# Side-chain replacements in a minibinder against an HxlR-type protein

The target is an HTH hxlR-type domain-containing protein.

Target sequence: MAIENVKCPITSFLMLVGGKWKPIILYYLALGPKRFGEIDVRINGLSRKVLTEQLKELERDGFVTRKAYRESPPRVEYELTAEGSSLSNVFDSMEAWVNQYKEKMS

Starting binder sequence: SNMTEEEAAQRFHRLAETLLEVVREARRQGRGDGPELKAVMRAISNFAKDILKALFNPNSPEYQRTKPILDEVLRLTA

Predicted structure:
């Protein structure tokens, strides 16, 4: 009964954002602002070319913002927008859904 | 930042344990073959594995304790 029409937040999130890498990048940026090189090195299996493309798309779509700091050498960081942050809460929602489902089984 | 890699790994582990408990209990109740339940459990498990694989060293204790649990959920919902 309880599960037949309740969408799991993770499936809705994955349908909305699309692709393998964007959800992972958004999750990692939820931990705080990151430089390109930090993302590149940290996310296993993600090429620099693909990361560049994904970040540009995430920025264009309003989920990520790029901030350039005038330092020597220049520092550029990526961080979540408010919209991106709301999407990155999917993990909390997923945990809540699973625990609620478990509760209904008892 | 509030959430460390250790905290993230602990959350993945607890999630994995809960998923496995849910799947095993559904199977004990004769409800483990429902296509909607299997699809949801598989979607969550694969997402968690993708994050774990992307952000944690495969030889780390965090990876080693959690990945087998997710693999078992996937096996039981195949």
């Amino acid at each position: 009964m309880a599960i037949e029409n309740v969408k799991c937040p993770i499936t809705s999130f994955l349908m909305l954002v699309g692709g393998k890498w964007k959800p992972i990048i958004l999750y990692y940026l939820a931990l705080g602002p990151k430089r390109f090189g930090e993302i590149d090195v940290r996310i296993n299996g993600l090429s620099r070319k693909v990361l560049t493309e994904q970040l540009k798309e995430l920025e264009r779509d309003g989920f990520v913002t790029r901030k350039a700091y005038r330092e020597s050498p220049p520092r550029v960081e990526y961080e979540l927008t408010a919209e991106g942050s709301s999407l990155s809460n999917v993990f909390d929602s997923m945990e809540a859904w699973v625990n609620q489902y478990k509760e209904k089984m008892s | 930042s509030n959430m460390t890699e250790e905290e993230a790994a602990q959350r993945f582990h607890r999630l994995a344990e809960t998923l496995l408990e849910v799947v095993r209990e559904a199977r004990r109740q004769g409800r483990g073959d429902g296509p909607e339940l299997k699809a949801v459990m598989r979607a969550i498990s694969n997402f968690a594995k993708d994050i774990l694989k992307a952000l944690f060293n495969p030889n780390s204790p965090e990876y080693q304790r959690t990945k087998p649990i997710l693999d078992e959920v996937l096996r039981l919902t195949a």

All structures are predicted, and every outcome rests on a computed score for the interface that no experiment has confirmed.

Trial 1. E5L, in the binder's first helix, is far superior to the starting design by the score. The glutamate forms a salt bridge with target R42, whereas leucine packs against target Y28, L31 and R42. Binder A8 also gains contact with target Y27. Covering this largely nonpolar patch appears to be worth more than the charge pair. The variant becomes the template, the best design so far, on which the next replacement is made.

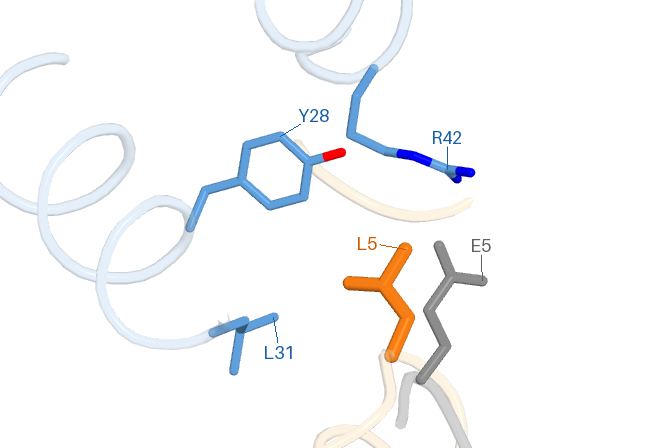
E5L beside target Y28, L31 and R42, with the old side chain gray, the new one orange and target residues blue. Throughout, dashed lines are the polar contacts of just the one model drawn; the discussion ignores those that don't recur across predictions.

Trial 2. At the same position, L5K is far inferior to the template by the score. Leucine rests against target Y28, L31 and R42, but the lysine variant cannot be placed reliably on the target. A positive charge probably suits neither the nonpolar patch nor the nearby arginine. L5 stays.

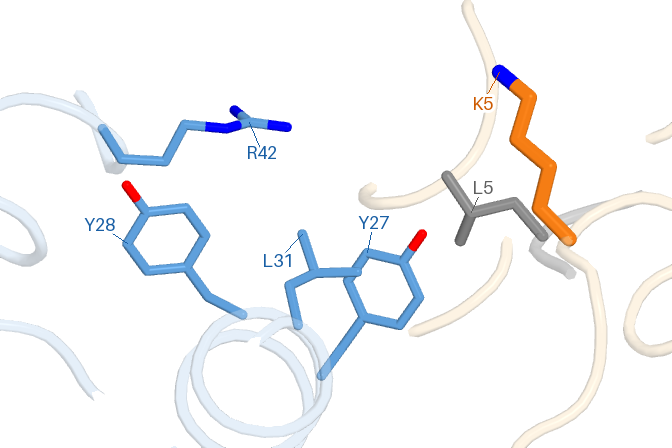
L5K with target Y27, Y28, L31 and R42.

Trial 3. F47I, in the second helix, gives a far inferior score and is set aside. The phenylalanine lies among target I10, L14, P23, F91 and M94, and with isoleucine the prediction finds no dependable arrangement. Isoleucine is also hydrophobic, but its smaller, branched side chain presumably cannot span this pocket as the ring does.

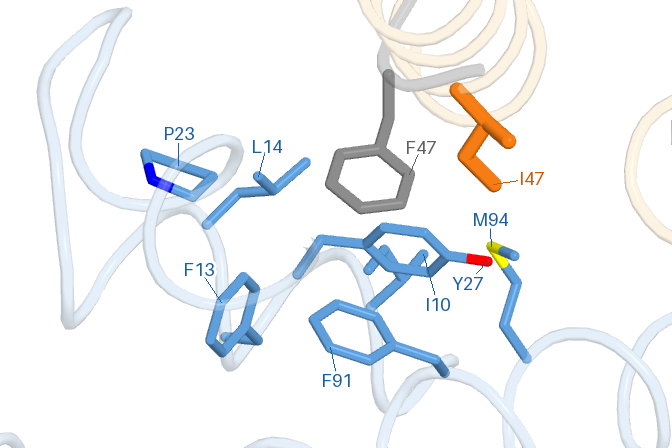
F47I laid onto the template's pose, among target I10, L14, P23, F91 and M94.

Trial 4. The second-helix replacements E36V and I51N are together far inferior by the score, and neither is kept. In the template, E36 has no consistent partner, while I51 sits against target I24 and Y27. The variant's placement is uncertain. Putting a polar amide on that hydrophobic surface is a plausible cause, although the trial does not separate the two replacements.

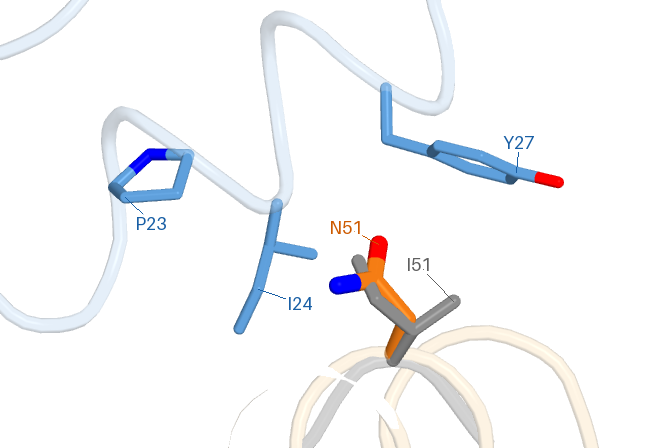
I51N superimposed on the template's pose, with target P23, I24 and Y27.

Trial 5. By the score, L5I is inferior, so leucine remains. Both isomers touch target Y28, L31 and R42, and the contacts therefore do not explain the difference. Isoleucine branches closer to the backbone, which may suit the helix or the patch less well.

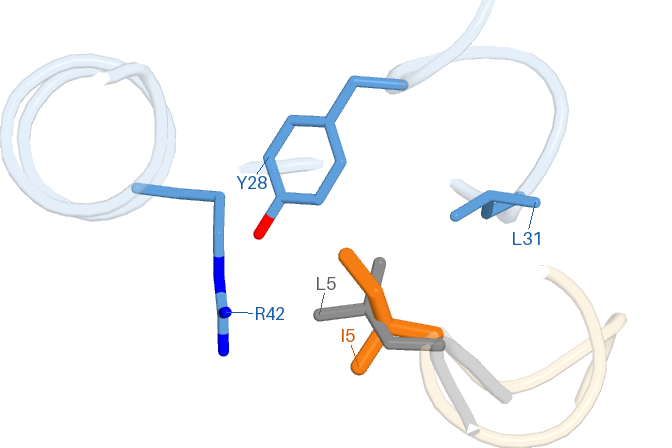
L5I against target Y28, L31 and R42.

Trial 6. V40G, in the second helix, proves far superior by the score and enters the template. Valine packs against target C8 and W97, which glycine only grazes. Elsewhere, binder V22 gains contact with target V98, binder A26 meets target M105, and binder R31 forms a salt bridge with target E4, while a few other contacts lapse. Glycine usually destabilizes a helix, but removing the side chain here may let neighbouring parts of the binder settle closer to the target.

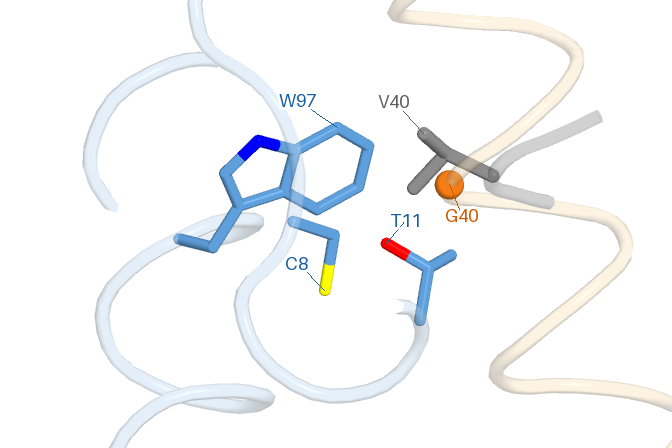
V40G near target C8, T11 and W97.

Trial 7. N57G, in the loop after the second helix, leaves the score about level, and the template is unchanged. Either residue merely brushes target N44. The backbones of binder K53 and F56 lose hydrogen bonds to that asparagine, while binder L55 gains contact with target Y27. These shifts seem to be minor or to offset one another.

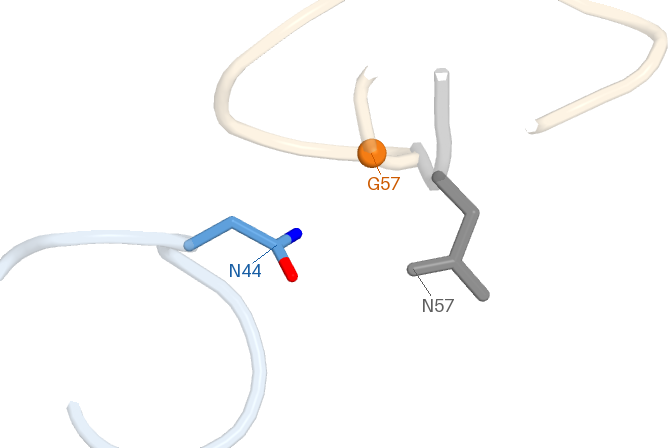
N57G next to target N44.

Trial 8. With T18Q in the first helix, the design is comparable to the template by the score. Threonine leans on target V98, whereas the longer glutamine forms a hydrogen bond with target N99. Trading packing for a polar contact brings no evident advantage, and T18 is retained.

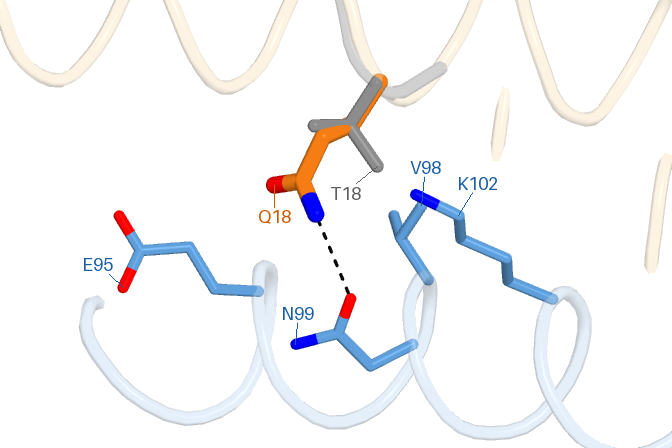
T18Q with target E95, V98, N99 and K102.

Trial 9. L5S scores on a par with the template and is not adopted. Serine gives up leucine's packing against target Y28, L31 and R42 but forms a hydrogen bond with the arginine. A backbone hydrogen bond also appears between binder M3 and target L31. These bonds may compensate, suggesting that position 5 has an alternative to hydrophobic packing.

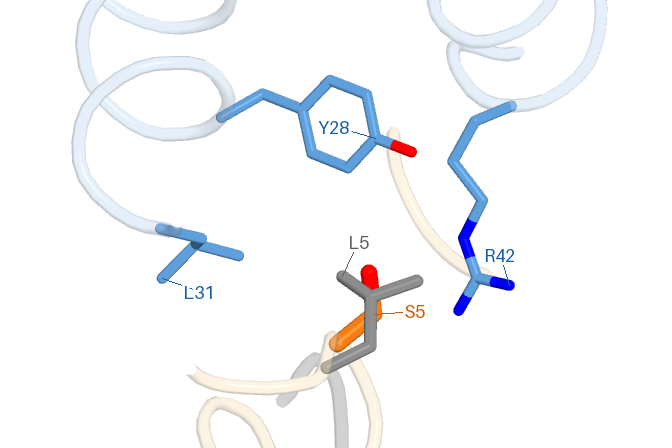
L5S beside target Y28, L31 and R42.

Trial 10. L5R is inferior by the score, and L5 again stays. The arginine still lies against target Y28 and R42, but it loses target L31 and brings its positive charge close to that of target R42. The backbone of binder L55 also loses its hydrogen bond to that residue. Repulsion is a likely contributor, consistent with the lysine result.

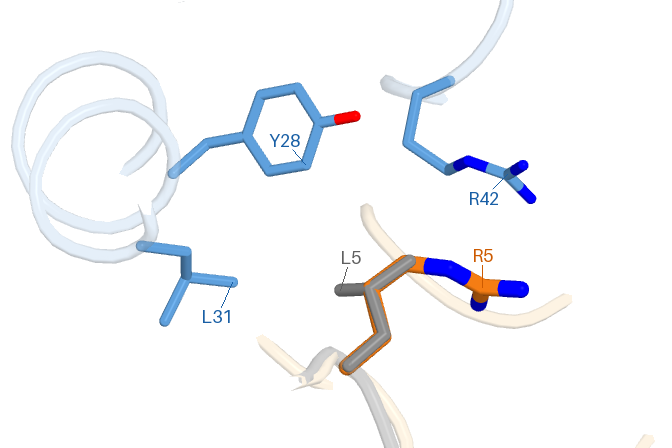
L5R with target Y28, L31 and R42.

Trial 11. The score is essentially unchanged by L37F, in the second helix, so the template keeps leucine. Both side chains rest on target Y101. An aromatic ring apparently adds little where an aliphatic side chain already meets the tyrosine.

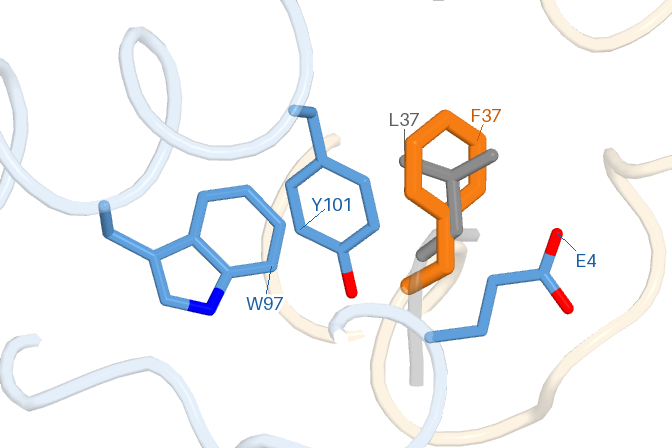
L37F near target E4, W97 and Y101.

Trial 12. Combining L15R and Q29W in the first helix makes the design far inferior by the score, and both are dropped. Binder L15 packs against target M94 and E95, whereas arginine only skims target F91 and E95. Binder Q29 donates a hydrogen bond to the backbone of target M105, whereas tryptophan finds no lasting partner. Binder T18 also loses contact with target V98. Either replacement, or both, could be responsible.

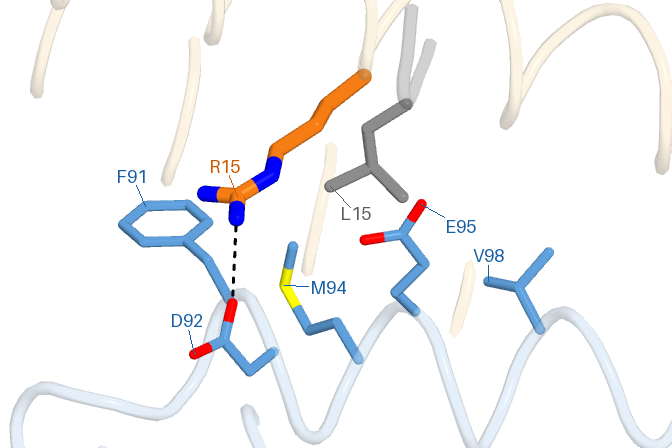
L15R among target F91, D92, M94, E95 and V98.

Trial 13. N2A, in the N-terminal loop, together with L37Y is about equal to the template by the score. The asparagine lightly touches target L31, G32 and P33, and alanine keeps only the faint contact with L31. Tyrosine at position 37 meets target Y101, as leucine and phenylalanine do. The contacts change little, and neither replacement is carried forward.

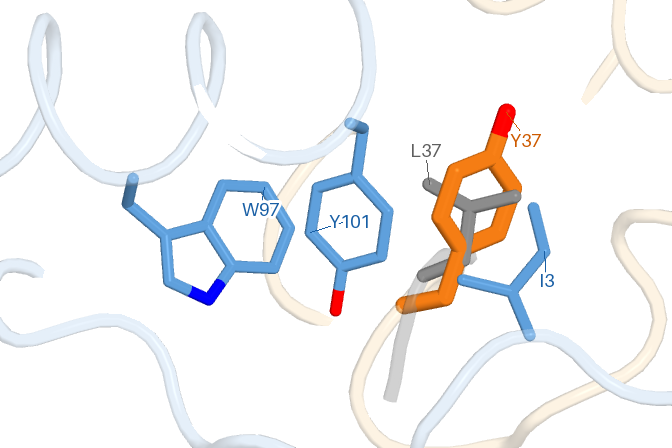
L37Y with target I3, W97 and Y101.

Trial 14. N2H is neither superior nor inferior by the score, so the template stands. Histidine just reaches target L31 and lacks asparagine's glancing contacts with target G32 and P33. Position 2 probably lies too near the edge of the interface for this exchange to matter.

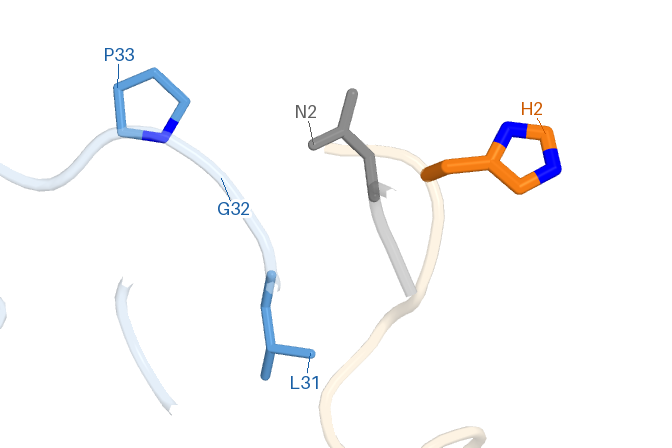
N2H beside target L31, G32 and P33.

Trial 15. E25P in the first helix and D50S in the second yield an inferior score and are discarded. Binder E25 lies against target M105, while proline makes no stable contact. Binder Q29 loses its hydrogen bond to the same methionine, and binder R31 its salt bridge with target E4. Position 50 scarcely touches target I24 with either side chain. Proline may distort the helix, since it cannot donate a backbone hydrogen bond, but an effect of D50S is not excluded.

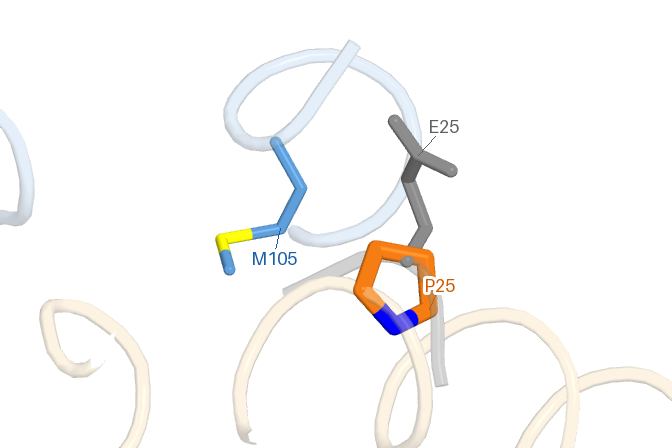
E25P next to target M105.

Trial 16. I44Y, in the second helix, is inferior by the score and is not retained. Isoleucine fits against target C8, M94 and W97, of which tyrosine keeps only M94. Nearby, binder F47 loses contact with target L14. The long, rigid ring with its polar tip seems a poor match for this hydrophobic site.

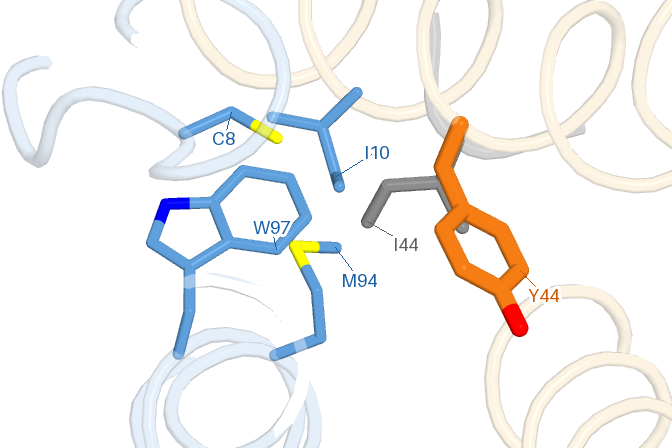
I44Y among target C8, I10, M94 and W97.

Trial 17. L19M in the first helix, paired with N57G, is superior by the score, and both enter the template. Methionine packs against target V98 as leucine does, and position 57 still only brushes target N44. The surrounding contacts shift: binder F12 takes over from binder L15 at target M94, and L15 takes over from binder V22 at target V98. Because N57G alone is neutral on the same template, the gain probably comes from L19M, alone or in combination, perhaps because flexible methionine permits this repacking.

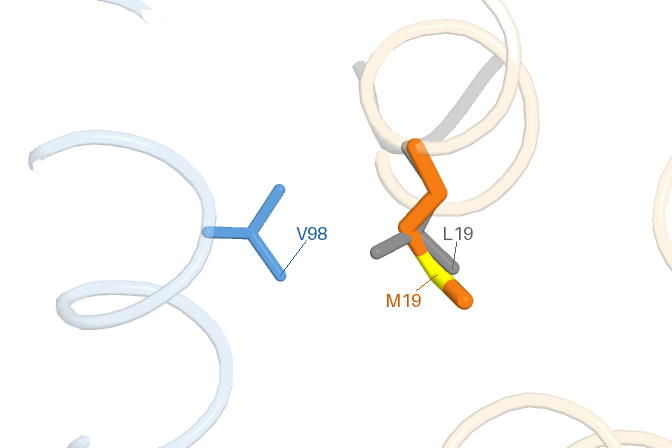
L19M against target V98.

Trial 18. M3Y, in the N-terminal loop, roughly matches the new template by the score. Tyrosine preserves methionine's contact with target L31 and adds a hydrogen bond to target Y27. Near a chain end, such a bond may do little more than replace one with water. Binder M3 stays.

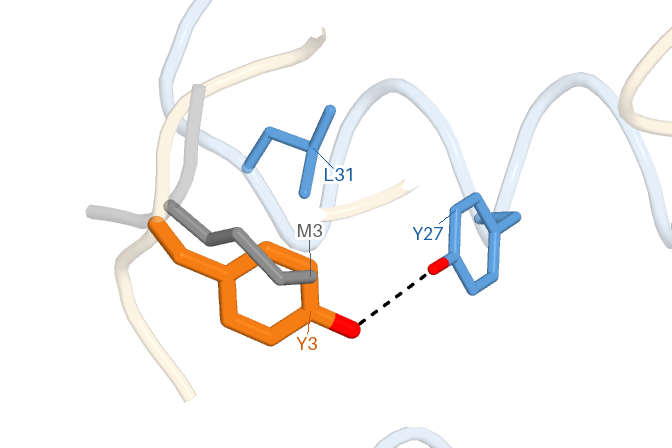
M3Y with target Y27 and L31.

The best design overall is that of trial 17, which carries E5L, L19M, V40G and N57G. It is far superior to the starting design by the score, and its interface is predicted with confidence.

Final binder sequence: SNMTLEEAAQRFHRLAETMLEVVREARRQGRGDGPELKAGMRAISNFAKDILKALFGPNSPEYQRTKPILDEVLRLTA

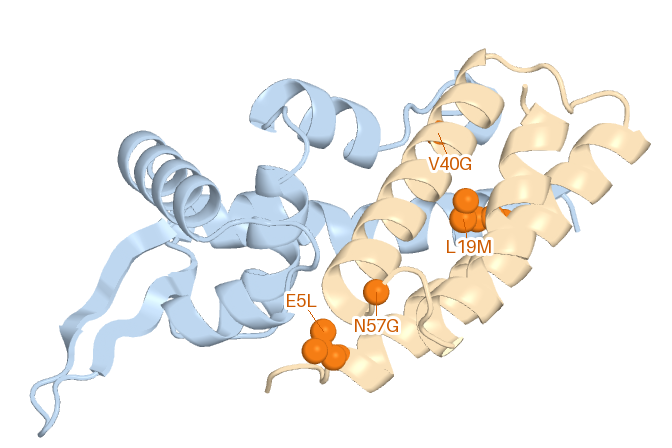
The whole final complex, with the target pale blue, the binder pale orange and the side chains that differ from the start as orange spheres.

Against this target, the predictions favor a hydrophobic face of well-fitted side chains spread over two helices. On the binder's second helix, they prefer phenylalanine at 47 for the pocket around target I10, L14, F91 and M94, and isoleucine at 44 against target C8, M94 and W97. Position 40 does much better with glycine than with valine, while position 37 accepts leucine or an aromatic ring against target Y101. On the first helix, position 5 is best uncharged, with leucine covering target Y28, L31 and R42 or serine bonding to the arginine. Methionine at 19, facing target V98, is favored in the company of binder G57.

The predictions argue against a charged residue or isoleucine at binder position 5, isoleucine at 47 and tyrosine at 44. With less certainty, because the evidence comes from paired replacements, they also favor keeping binder L15 and I51 nonpolar, preserving the hydrogen bond from binder Q29 to target M105, and avoiding proline at 25. The new hydrogen bonds at binder positions 3 and 18 bring no predicted gain, so fit and charge along the hydrophobic face deserve attention first.